The starting design is a 67-residue minibinder that lies along an exposed strand of its target, a Core-2/I-branching beta-1,6-N-acetylglucosaminyltransferase family protein from Pentapetalae (possibly one domain of it).

Starting design: MKKESFLSILILKEPKNSDKKPKLSKILVADLSKPNFKFTDYKKSKNPKVKKAKEIFKEFFSLRKES

Target: MIEAERRLLANALMDFSNQRFVLLSEACIPLFNFSTIYAYLMNSTQSYIEAYDKDSPVGRGRYNEKMSPHITIDQWRKGSQWFEMDRELALEVVSDQFYFPLFQSYCANACYSDEHYLPTFVTMKFTPKNSNRTLTWVDWSRPGIHPVTYLRPLVTVEFLKALRHGSQCEYNGQSSNICYLFARKFSTDSLIRLLTFAPKVMYFNK

Predicted complex (target, then binder):
Amino acid sequence: MIEAERRLLANALMDFSNQRFVLLSEACIPLFNFSTIYAYLMNSTQSYIEAYDKDSPVGRGRYNEKMSPHITIDQWRKGSQWFEMDRELALEVVSDQFYFPLFQSYCANACYSDEHYLPTFVTMKFTPKNSNRTLTWVDWSRPGIHPVTYLRPLVTVEFLKALRHGSQCEYNGQSSNICYLFARKFSTDSLIRLLTFAPKVMYFNK
Amino acid sequence: MKKESFLSILILKEPKNSDKKPKLSKILVADLSKPNFKFTDYKKSKNPKVKKAKEIFKEFFSLRKES
């Protein structure tokens, strides 16, 4: 998966006017209209890669000691697969010929390198220019390895309003209640119903 | 194990010639069901799942603020 993400970025970078890059899937929705998302990202001073150190089987337990000395266990990070980044970081990611091969060799199969490569790489190399948060909301309230998939009855105007304004974060050095621009994971039927609610939700996009 | 059918990158670009309108460059897609992760523009994809996702994103992105 991380190889597909790097190749997507490499292809996207071929147009020099391209500045901001958001990873999405078919189960993602935007939480705001395009002009709002555009302004938020184009005015941002940072990229949006979540990174944390978790002492657990799915965090530090995935570290392979053969990555040492180039990547130590204290440098190993986990974070959301769903990222947004500026052009400068995207260029560094696609041109990385030193750290990425270590993940190909020592974080294969049940290691989920798509949750470790970017968090680790950005924390080692680019911390001042990274927000250390994702712009894609995911519900991990259910135990297990899969996030909650929102079926049609669970998607309400109140739910969307909470995602759009219900959190606190830092944006360009200031406190903000707009912390997520996208959300995941929605069933196909829920996506069709969201279009019925979209006019009501978009009235809240300021 | 992740069960996504495809990944996409939403790409924003600078406006040209002082035209200050927001600019979507493209949405580029990798089909994860295929070896070598073929890349296509949303506009050109014939994959039924991509076409459905394209319609939903297009509707969301075309919504305007209403008074």

All structures and effects on binding here are computed, so they are plausible estimates and not measurements.

The binder's first strand, Phe6 to Lys13, pairs backbone to backbone with the target strand running from Gln19 to Leu24. Its second and third strands cover target Leu8 and Asn11, while its helix rests against target Pro30, Leu191 and Leu195. Every replacement below is made in the binder and judged against the best design so far.

## Design 1

Q: Loop residue Phe37 touches target Ala4, and helix residue Phe57 touches target Leu24 and Pro30. What follows from changing phenylalanine 37 to tyrosine and phenylalanine 57 to methionine?

A: Predicted affinity is about the same, and neither replacement is kept. Tyr37 still meets target Ala4. Met57 loses target Leu24 but retains Pro30, so a flexible hydrophobic chain may suffice.

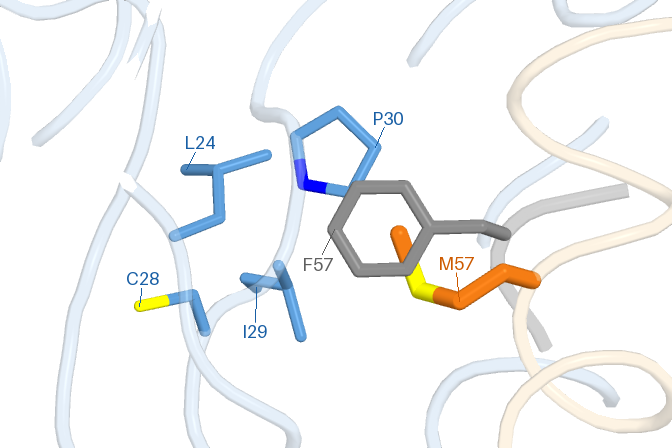
Phenylalanine 57 to methionine, with the old side chain gray, the new one orange, and target residues, including Leu24 and Pro30, blue. Throughout, dashed lines are the polar contacts of just the one model drawn; only those that persist from model to model count as bonds in the text.

## Design 2

Q: Strand residue Leu12 sits among target Arg20, Phe34, Tyr38 and Leu41, while helix residue Glu59 meets target Leu195. What about leucine 12 to methionine with glutamate 59 to serine?

A: The calculation strongly disfavors the pair, which is dropped. The binder cannot be placed reliably, so there are no new contacts to interpret. Losing leucine's fit is a plausible but unproven cause.

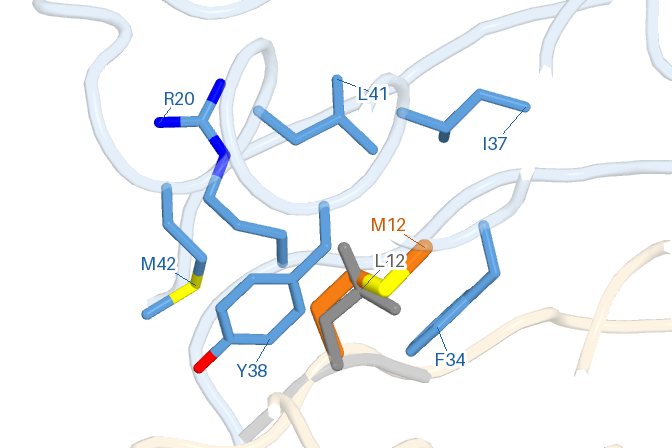
Leucine 12 to methionine, beside target Arg20, Phe34, Tyr38 and Leu41.

## Design 3

Q: Strand residue Ser8 pairs with the backbone of target Leu24. How does serine 8 to threonine fare?

A: It comes out behind in the prediction, so serine stays. Thr8 keeps the pairing and presses on target Leu24, but binder Ser5 and Phe6 lose their hydrogen bonds to target Glu26. Branching next to the backbone may shift this end of the strand.

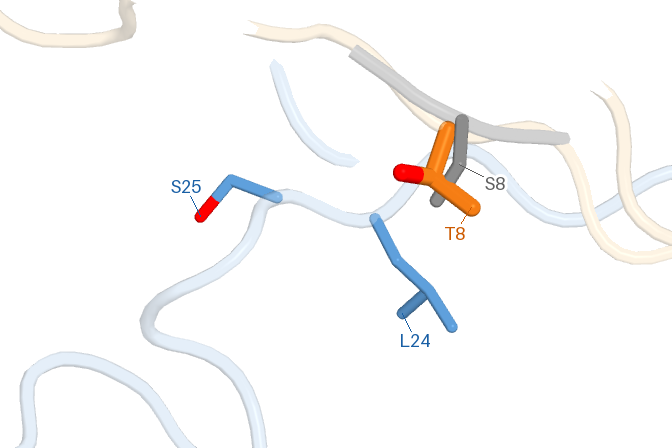
Serine 8 to threonine, near target Leu24 and Ser25.

## Design 4

Q: Strand residue Ile9 contacts target Leu8, Leu9, Phe21 and Leu23. What does isoleucine 9 to leucine do?

A: The prediction is essentially level, and isoleucine stays. The leucine keeps these contacts except target Leu23, suggesting that this hydrophobic patch accepts either shape.

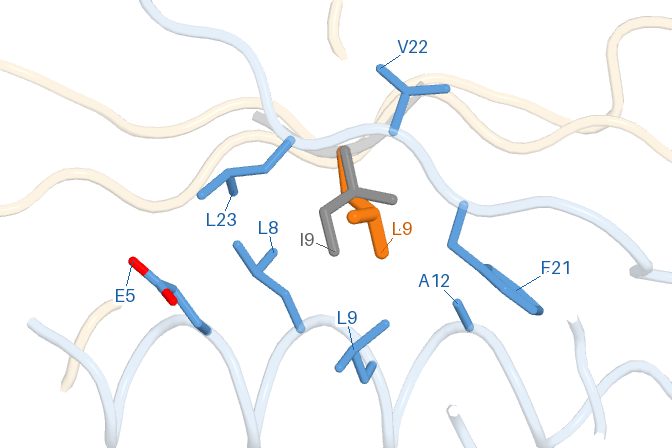
Isoleucine 9 to leucine, among target Leu8, Leu9, Phe21 and Leu23.

## Design 5

Q: In the opening loop, Lys2 grazes target Met1, while Glu4 hydrogen-bonds to target Ser25 and forms a salt bridge with target Arg184. What happens with lysine 2 to glutamate and glutamate 4 to aspartate?

A: Predicted affinity hardly moves, and neither is kept. Asp4 preserves both interactions, so the shorter acid apparently reaches far enough. Glu2 only brushes target Lys185.

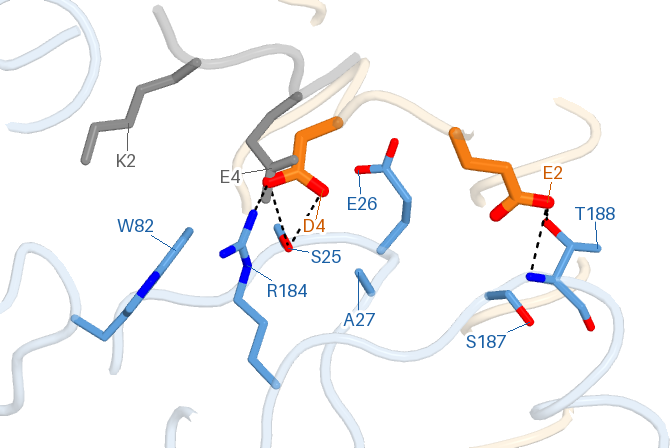
Glutamate 4 to aspartate and lysine 2 to glutamate, with target Ser25, Glu26 and Arg184.

## Design 6

Q: Lys23, in the second strand, lies at the fringe of target Phe34 and Tyr38. What is the effect of lysine 23 to valine?

A: Predicted affinity rises, making this the best design so far. Val23 has just as little contact, so direct packing does not explain the gain. Valine's preference for strands may steady the binder here.

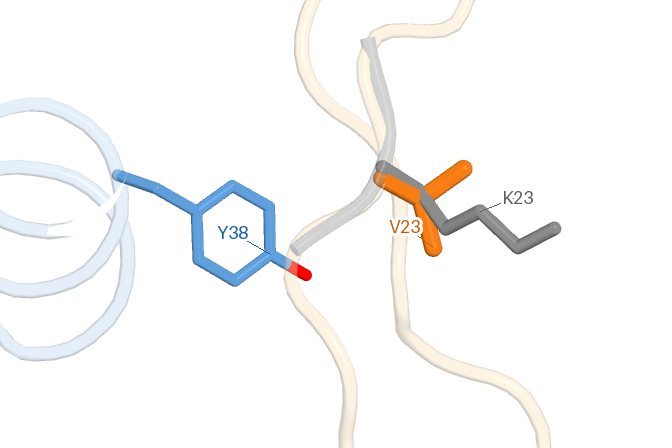
Lysine 23 to valine, near target Tyr38.

## Design 7

Q: Leu12 nestles against target Arg20, Phe34, Tyr38 and Leu41, and Val23 skims the same two rings. How do leucine 12 to phenylalanine and valine 23 to isoleucine fare?

A: They are predicted to destabilize the complex greatly and are dropped. Phe12 adds target Val22 and Ile37, but binder Phe6 loses its packing against target Ser25 and Glu26. The larger ring may unseat the strand, although isoleucine could contribute.

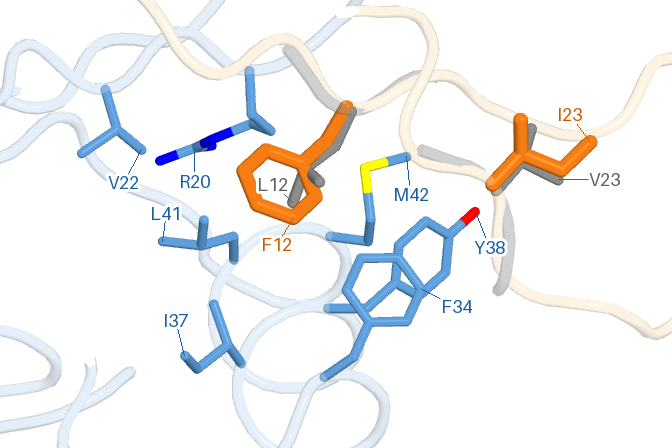
Leucine 12 to phenylalanine and valine 23 to isoleucine, with target Val22, Phe34, Ile37 and Tyr38.

## Design 8

Q: Ile9 touches target Leu8, Phe21, Leu23 and Phe83. In the binder's tail, Leu63 contacts target Asn33, Ala198, Pro199 and Met202, and Arg64 grazes target Asn33, Tyr203 and Lys206. What comes of isoleucine 9 to leucine, leucine 63 to aspartate and arginine 64 to alanine?

A: The calculation favors this design, and all three carry forward. Binder Leu9 trades target Leu23 for target Leu9. Asp63 only brushes target Ser35, while binder Ala64 and Phe60 settle against target Phe34. Since the replacement at position 9 is neutral alone, the rearranged tail is the likelier cause.

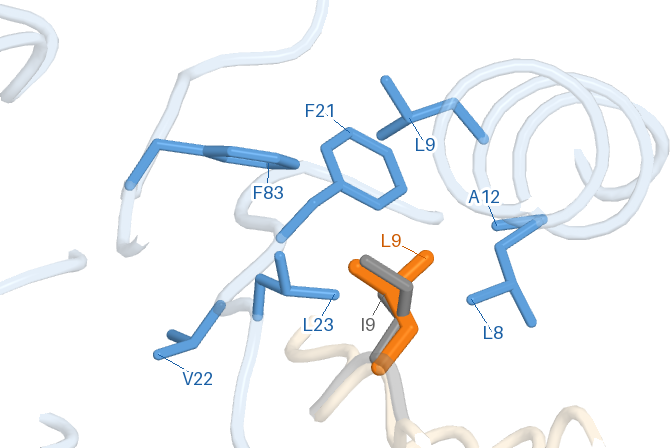
Isoleucine 9 to leucine, with target Leu8, Leu9, Phe21 and Phe83.

## Design 9

Q: Loop residue Lys21 has no consistent contact with the target. What does lysine 21 to aspartate do?

A: Predicted affinity falls, so lysine stays. Asp21 also finds no lasting partner. Binder Glu4 and Asn36 lose hydrogen bonds to target Ser25 and Arg7, respectively, but nothing local explains the result.

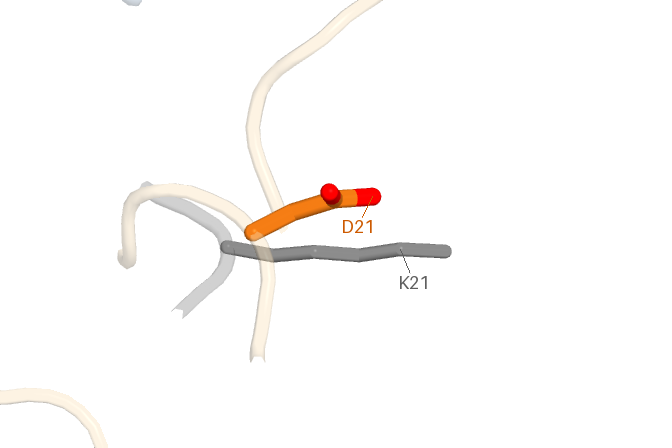
Lysine 21 to aspartate, with no target residue near enough to show.

## Design 10

Q: Strand residue Ile11 rests on target Ala12, Asn18 and Phe21. How does isoleucine 11 to leucine compare?

A: It is disfavored by the calculation and dropped. Leu11 has the same neighbors, while distant binder Phe60 loses target Asn33 and Phe34. The contacts offer no clear cause, though isoleucine's stronger strand preference may matter.

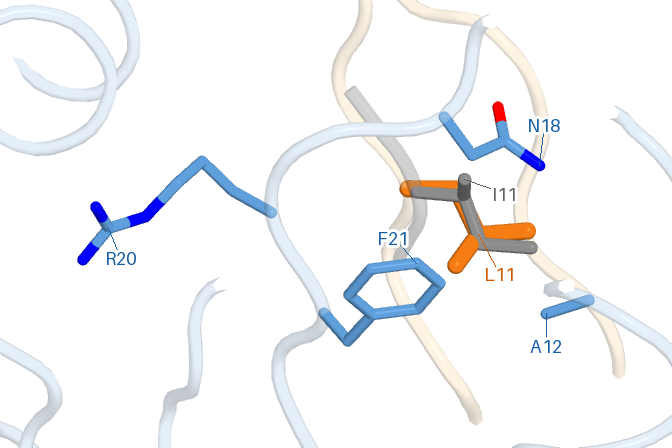
Isoleucine 11 to leucine, against target Ala12, Asn18 and Phe21.

## Design 11

Q: Glu4 engages target Ser25, Glu26 and Arg184. Binder Leu9 touches target Leu8, Leu9, Phe21 and Phe83, and third-strand Phe39 covers target Arg7, Leu8 and Asn11. What about glutamate 4 to tyrosine, leucine 9 to proline and phenylalanine 39 to tyrosine?

A: Predicted affinity falls sharply, and none is kept. Tyr4 gives up the salt bridge for target Met1, Gln81 and Trp82, and Tyr39 hydrogen-bonds to the backbone of target Ala4. Pro9 retains only target Leu8. Proline lacks a backbone NH and fits strands poorly, making it the leading suspect.

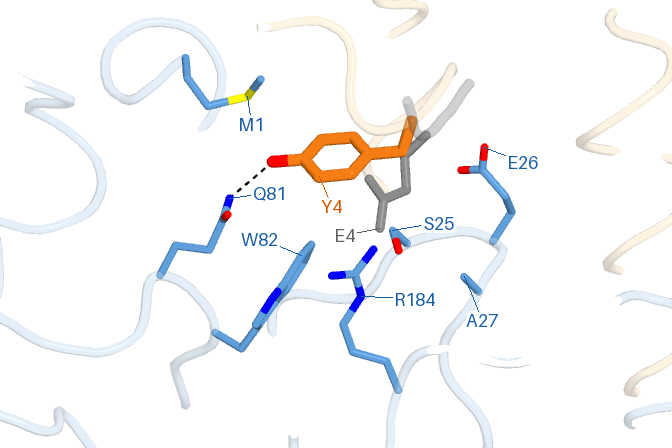
Glutamate 4 to tyrosine, with target Met1, Gln81, Trp82 and Arg184.

## Design 12

Q: Lys2 makes a backbone hydrogen bond to target Lys185. Loop residue Pro22 lies on target Phe34, Ser35 and Tyr38, with binder Val23 at that patch's edge. What follows from lysine 2 to aspartate, proline 22 to phenylalanine and valine 23 to phenylalanine?

A: The design comes out behind in the prediction and is set aside. Asp2 loses the hydrogen bond, and neither ring finds new partners. Proline and valine may hold the local backbone better, but the effects cannot be separated.

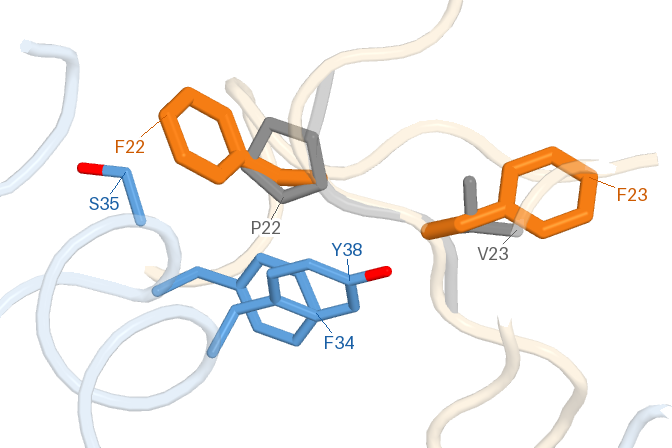
Proline 22 to phenylalanine and valine 23 to phenylalanine, beside target Phe34, Ser35 and Tyr38.

## Design 13

Q: Val23 skims target Phe34 and Tyr38. In the binder's helix, Ile56 touches target Leu195, and Glu59 has no regular partner. How do valine 23 to lysine, isoleucine 56 to phenylalanine and glutamate 59 to leucine fare?

A: The calculation strongly disfavors them, and none carries forward. Phe56 reaches a broad patch including target Ile29, Pro30 and Phe204, and Leu59 also meets target Phe204. However, binder Glu4, Ser5 and Ser8 lose hydrogen bonds. Undoing the favored Val23 probably costs something, and the bulkier helix may shift the binder.

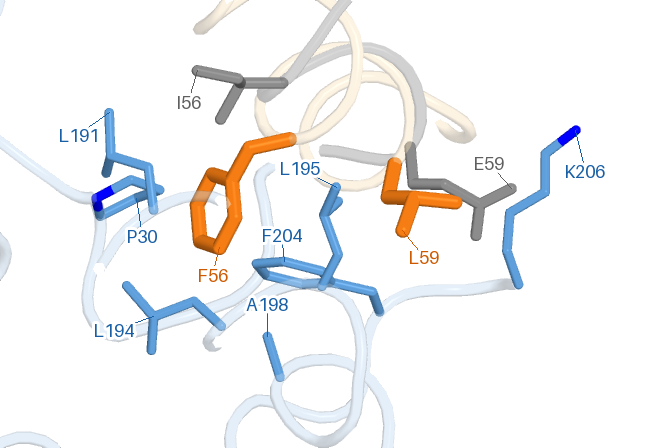
Isoleucine 56 to phenylalanine and glutamate 59 to leucine, with target Pro30, Leu195 and Phe204.

## Design 14

Q: Ser8 hydrogen-bonds to the backbone of target Leu24 through both its backbone and its side chain. Helix residue Ala53 makes no lasting target contact. What happens with serine 8 to phenylalanine and alanine 53 to phenylalanine?

A: The pair is predicted to stabilize the complex and joins the best design so far. Phe8 keeps the strand pairing and covers target Leu24, Ser25 and Glu26, while Phe53 meets target Leu24 and Ser25. Their packing presumably outweighs hydrogen bonds lost by binder Glu4 and Ser5, though neither ring can be credited alone.

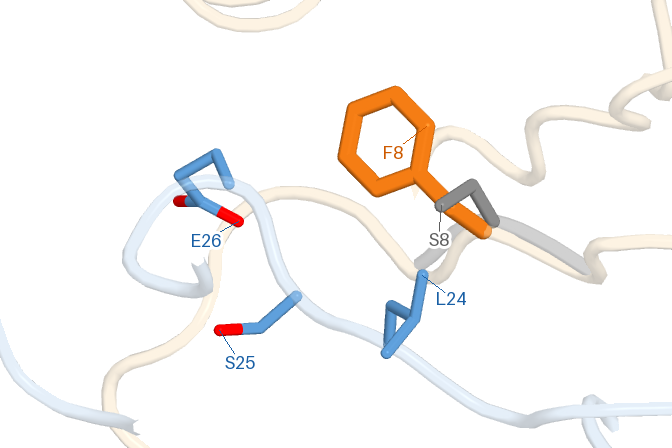
Serine 8 to phenylalanine, beside target Leu24, Ser25 and Glu26.

## Design 15

Q: Strand residue Leu7 contacts target Met1, Leu23 and Trp82. Binder Leu24 rests on target Phe34, which binder Val23 grazes. What comes of leucine 7 to glutamine, valine 23 to leucine and leucine 24 to tyrosine?

A: Predicted affinity falls, and all are dropped. Gln7 hydrogen-bonds to target Glu5 but loses target Trp82, while the other two positions keep their neighbors. A polar amide may suit this largely hydrophobic site poorly, and losing valine may also matter.

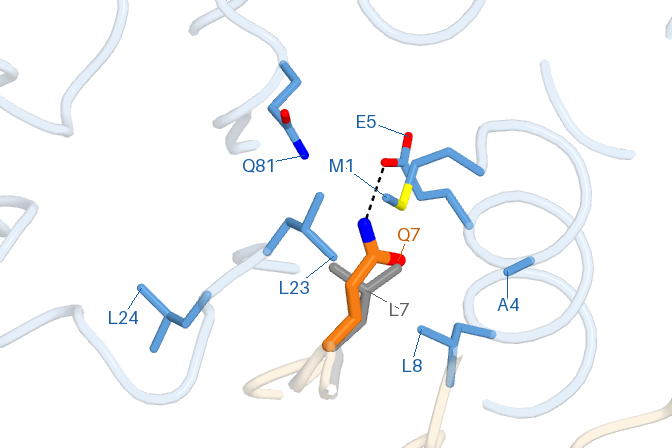
Leucine 7 to glutamine, among target Met1, Glu5 and Leu23.

## Design 16

Q: Loop residue Glu14 pairs with the backbone of target Ser17 and touches target Gln19. Phe39 covers target Arg7, Leu8 and Asn11, and Phe57 meets target Leu24, Ile29, Pro30 and Phe182. What about glutamate 14 to phenylalanine, phenylalanine 39 to leucine and phenylalanine 57 to methionine?

A: The prediction is roughly a tie, so nothing is kept. Phe14 adds target Met42, Leu39 holds the same partners, and Met57 retains only target Pro30. Gains and losses may cancel, or each may be small.

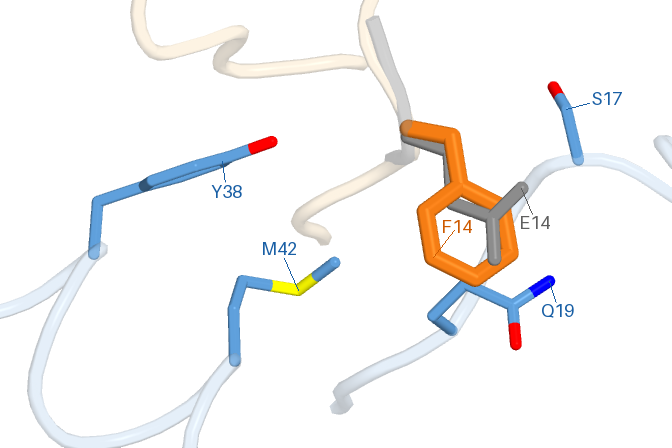
Glutamate 14 to phenylalanine, near target Ser17, Gln19 and Met42.

## Design 17

Q: Phe8 lies over target Leu24, Ser25 and Glu26, and helix residue Lys49 just reaches target Glu26. How do phenylalanine 8 to tyrosine and lysine 49 to threonine compare?

A: Predicted affinity holds about steady, and the best design so far stands. Tyr8 keeps the same contacts, and Thr49 leans on target Glu26. The site seems to accept either ring.

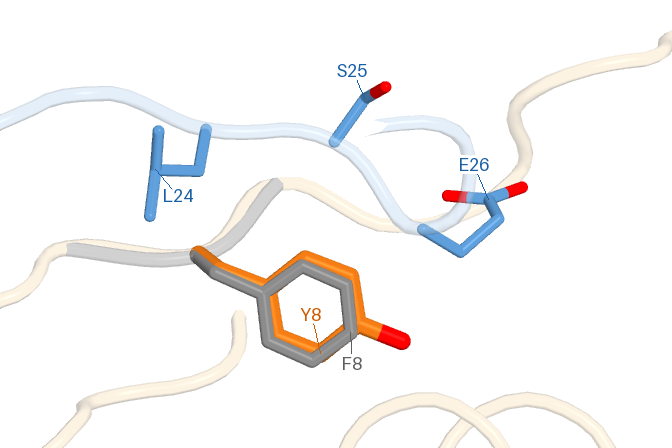
Phenylalanine 8 to tyrosine, with target Leu24, Ser25 and Glu26.

## Design 18

Q: Phe39 covers target Arg7, Leu8 and Asn11. In the helix, Glu55 brushes target Leu195, and Phe60 contacts target Pro30, Leu194, Ala198 and Met202. What follows from phenylalanine 39 to lysine, glutamate 55 to glutamine and phenylalanine 60 to tyrosine?

A: The calculation shows no clear preference, and none is kept. Lys39 only grazes target Asn11, Gln55 settles on target Leu195, and Tyr60 trades target Leu194 for target Phe204. The ring at position 39 appears dispensable, unless the other replacements compensate.

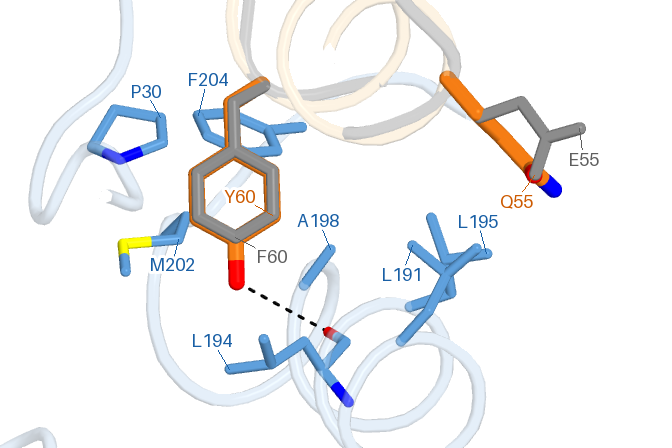
Phenylalanine 60 to tyrosine and glutamate 55 to glutamine, with target Pro30, Leu195, Met202 and Phe204.

## What the predictions favor

The best overall is design 14, which comes out far ahead of the start in the prediction. It carries Phe8, Leu9, Val23, Phe53, Asp63 and Ala64.

Final sequence: MKKESFLFLLILKEPKNSDKKPVLSKILVADLSKPNFKFTDYKKSKNPKVKKFKEIFKEFFSDAKES

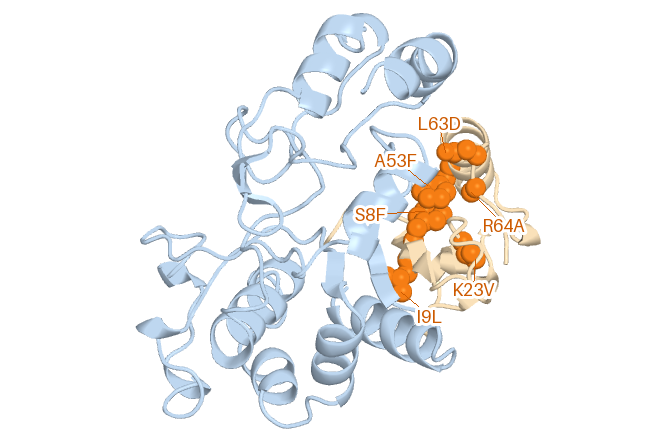
The whole final complex, with the target pale blue, the binder pale orange and side chains that differ from the start as orange spheres.

The predictions favor a binder strand paired along target Gln19 to Leu24 and lined with well-fitted hydrophobic side chains: leucine at 7, 10 and 12, phenylalanine or tyrosine at 8, leucine or isoleucine at 9, and isoleucine at 11. Valine is preferred at binder position 23 despite making little contact.

On the binder's helix, Phe53 is favored together with Phe8 around target Leu24, while hydrophobic residues at 56, 57, 60 and 61 surround target Pro30. In the tail, Asp63 and Ala64 are favored as part of a set, and in the final model they lie against target Phe34, with the aspartate hydrogen-bonding to target Ser35.

The calculation argues directly against threonine at binder position 8, leucine at 11 and aspartate at 21. Proline at 9, methionine or phenylalanine at 12, glutamine at 7 and phenylalanine at 56 also look best avoided, though each appears only alongside other replacements. Extra contacts alone do not ensure higher predicted affinity, and they seem to count for little when the paired strand is disturbed.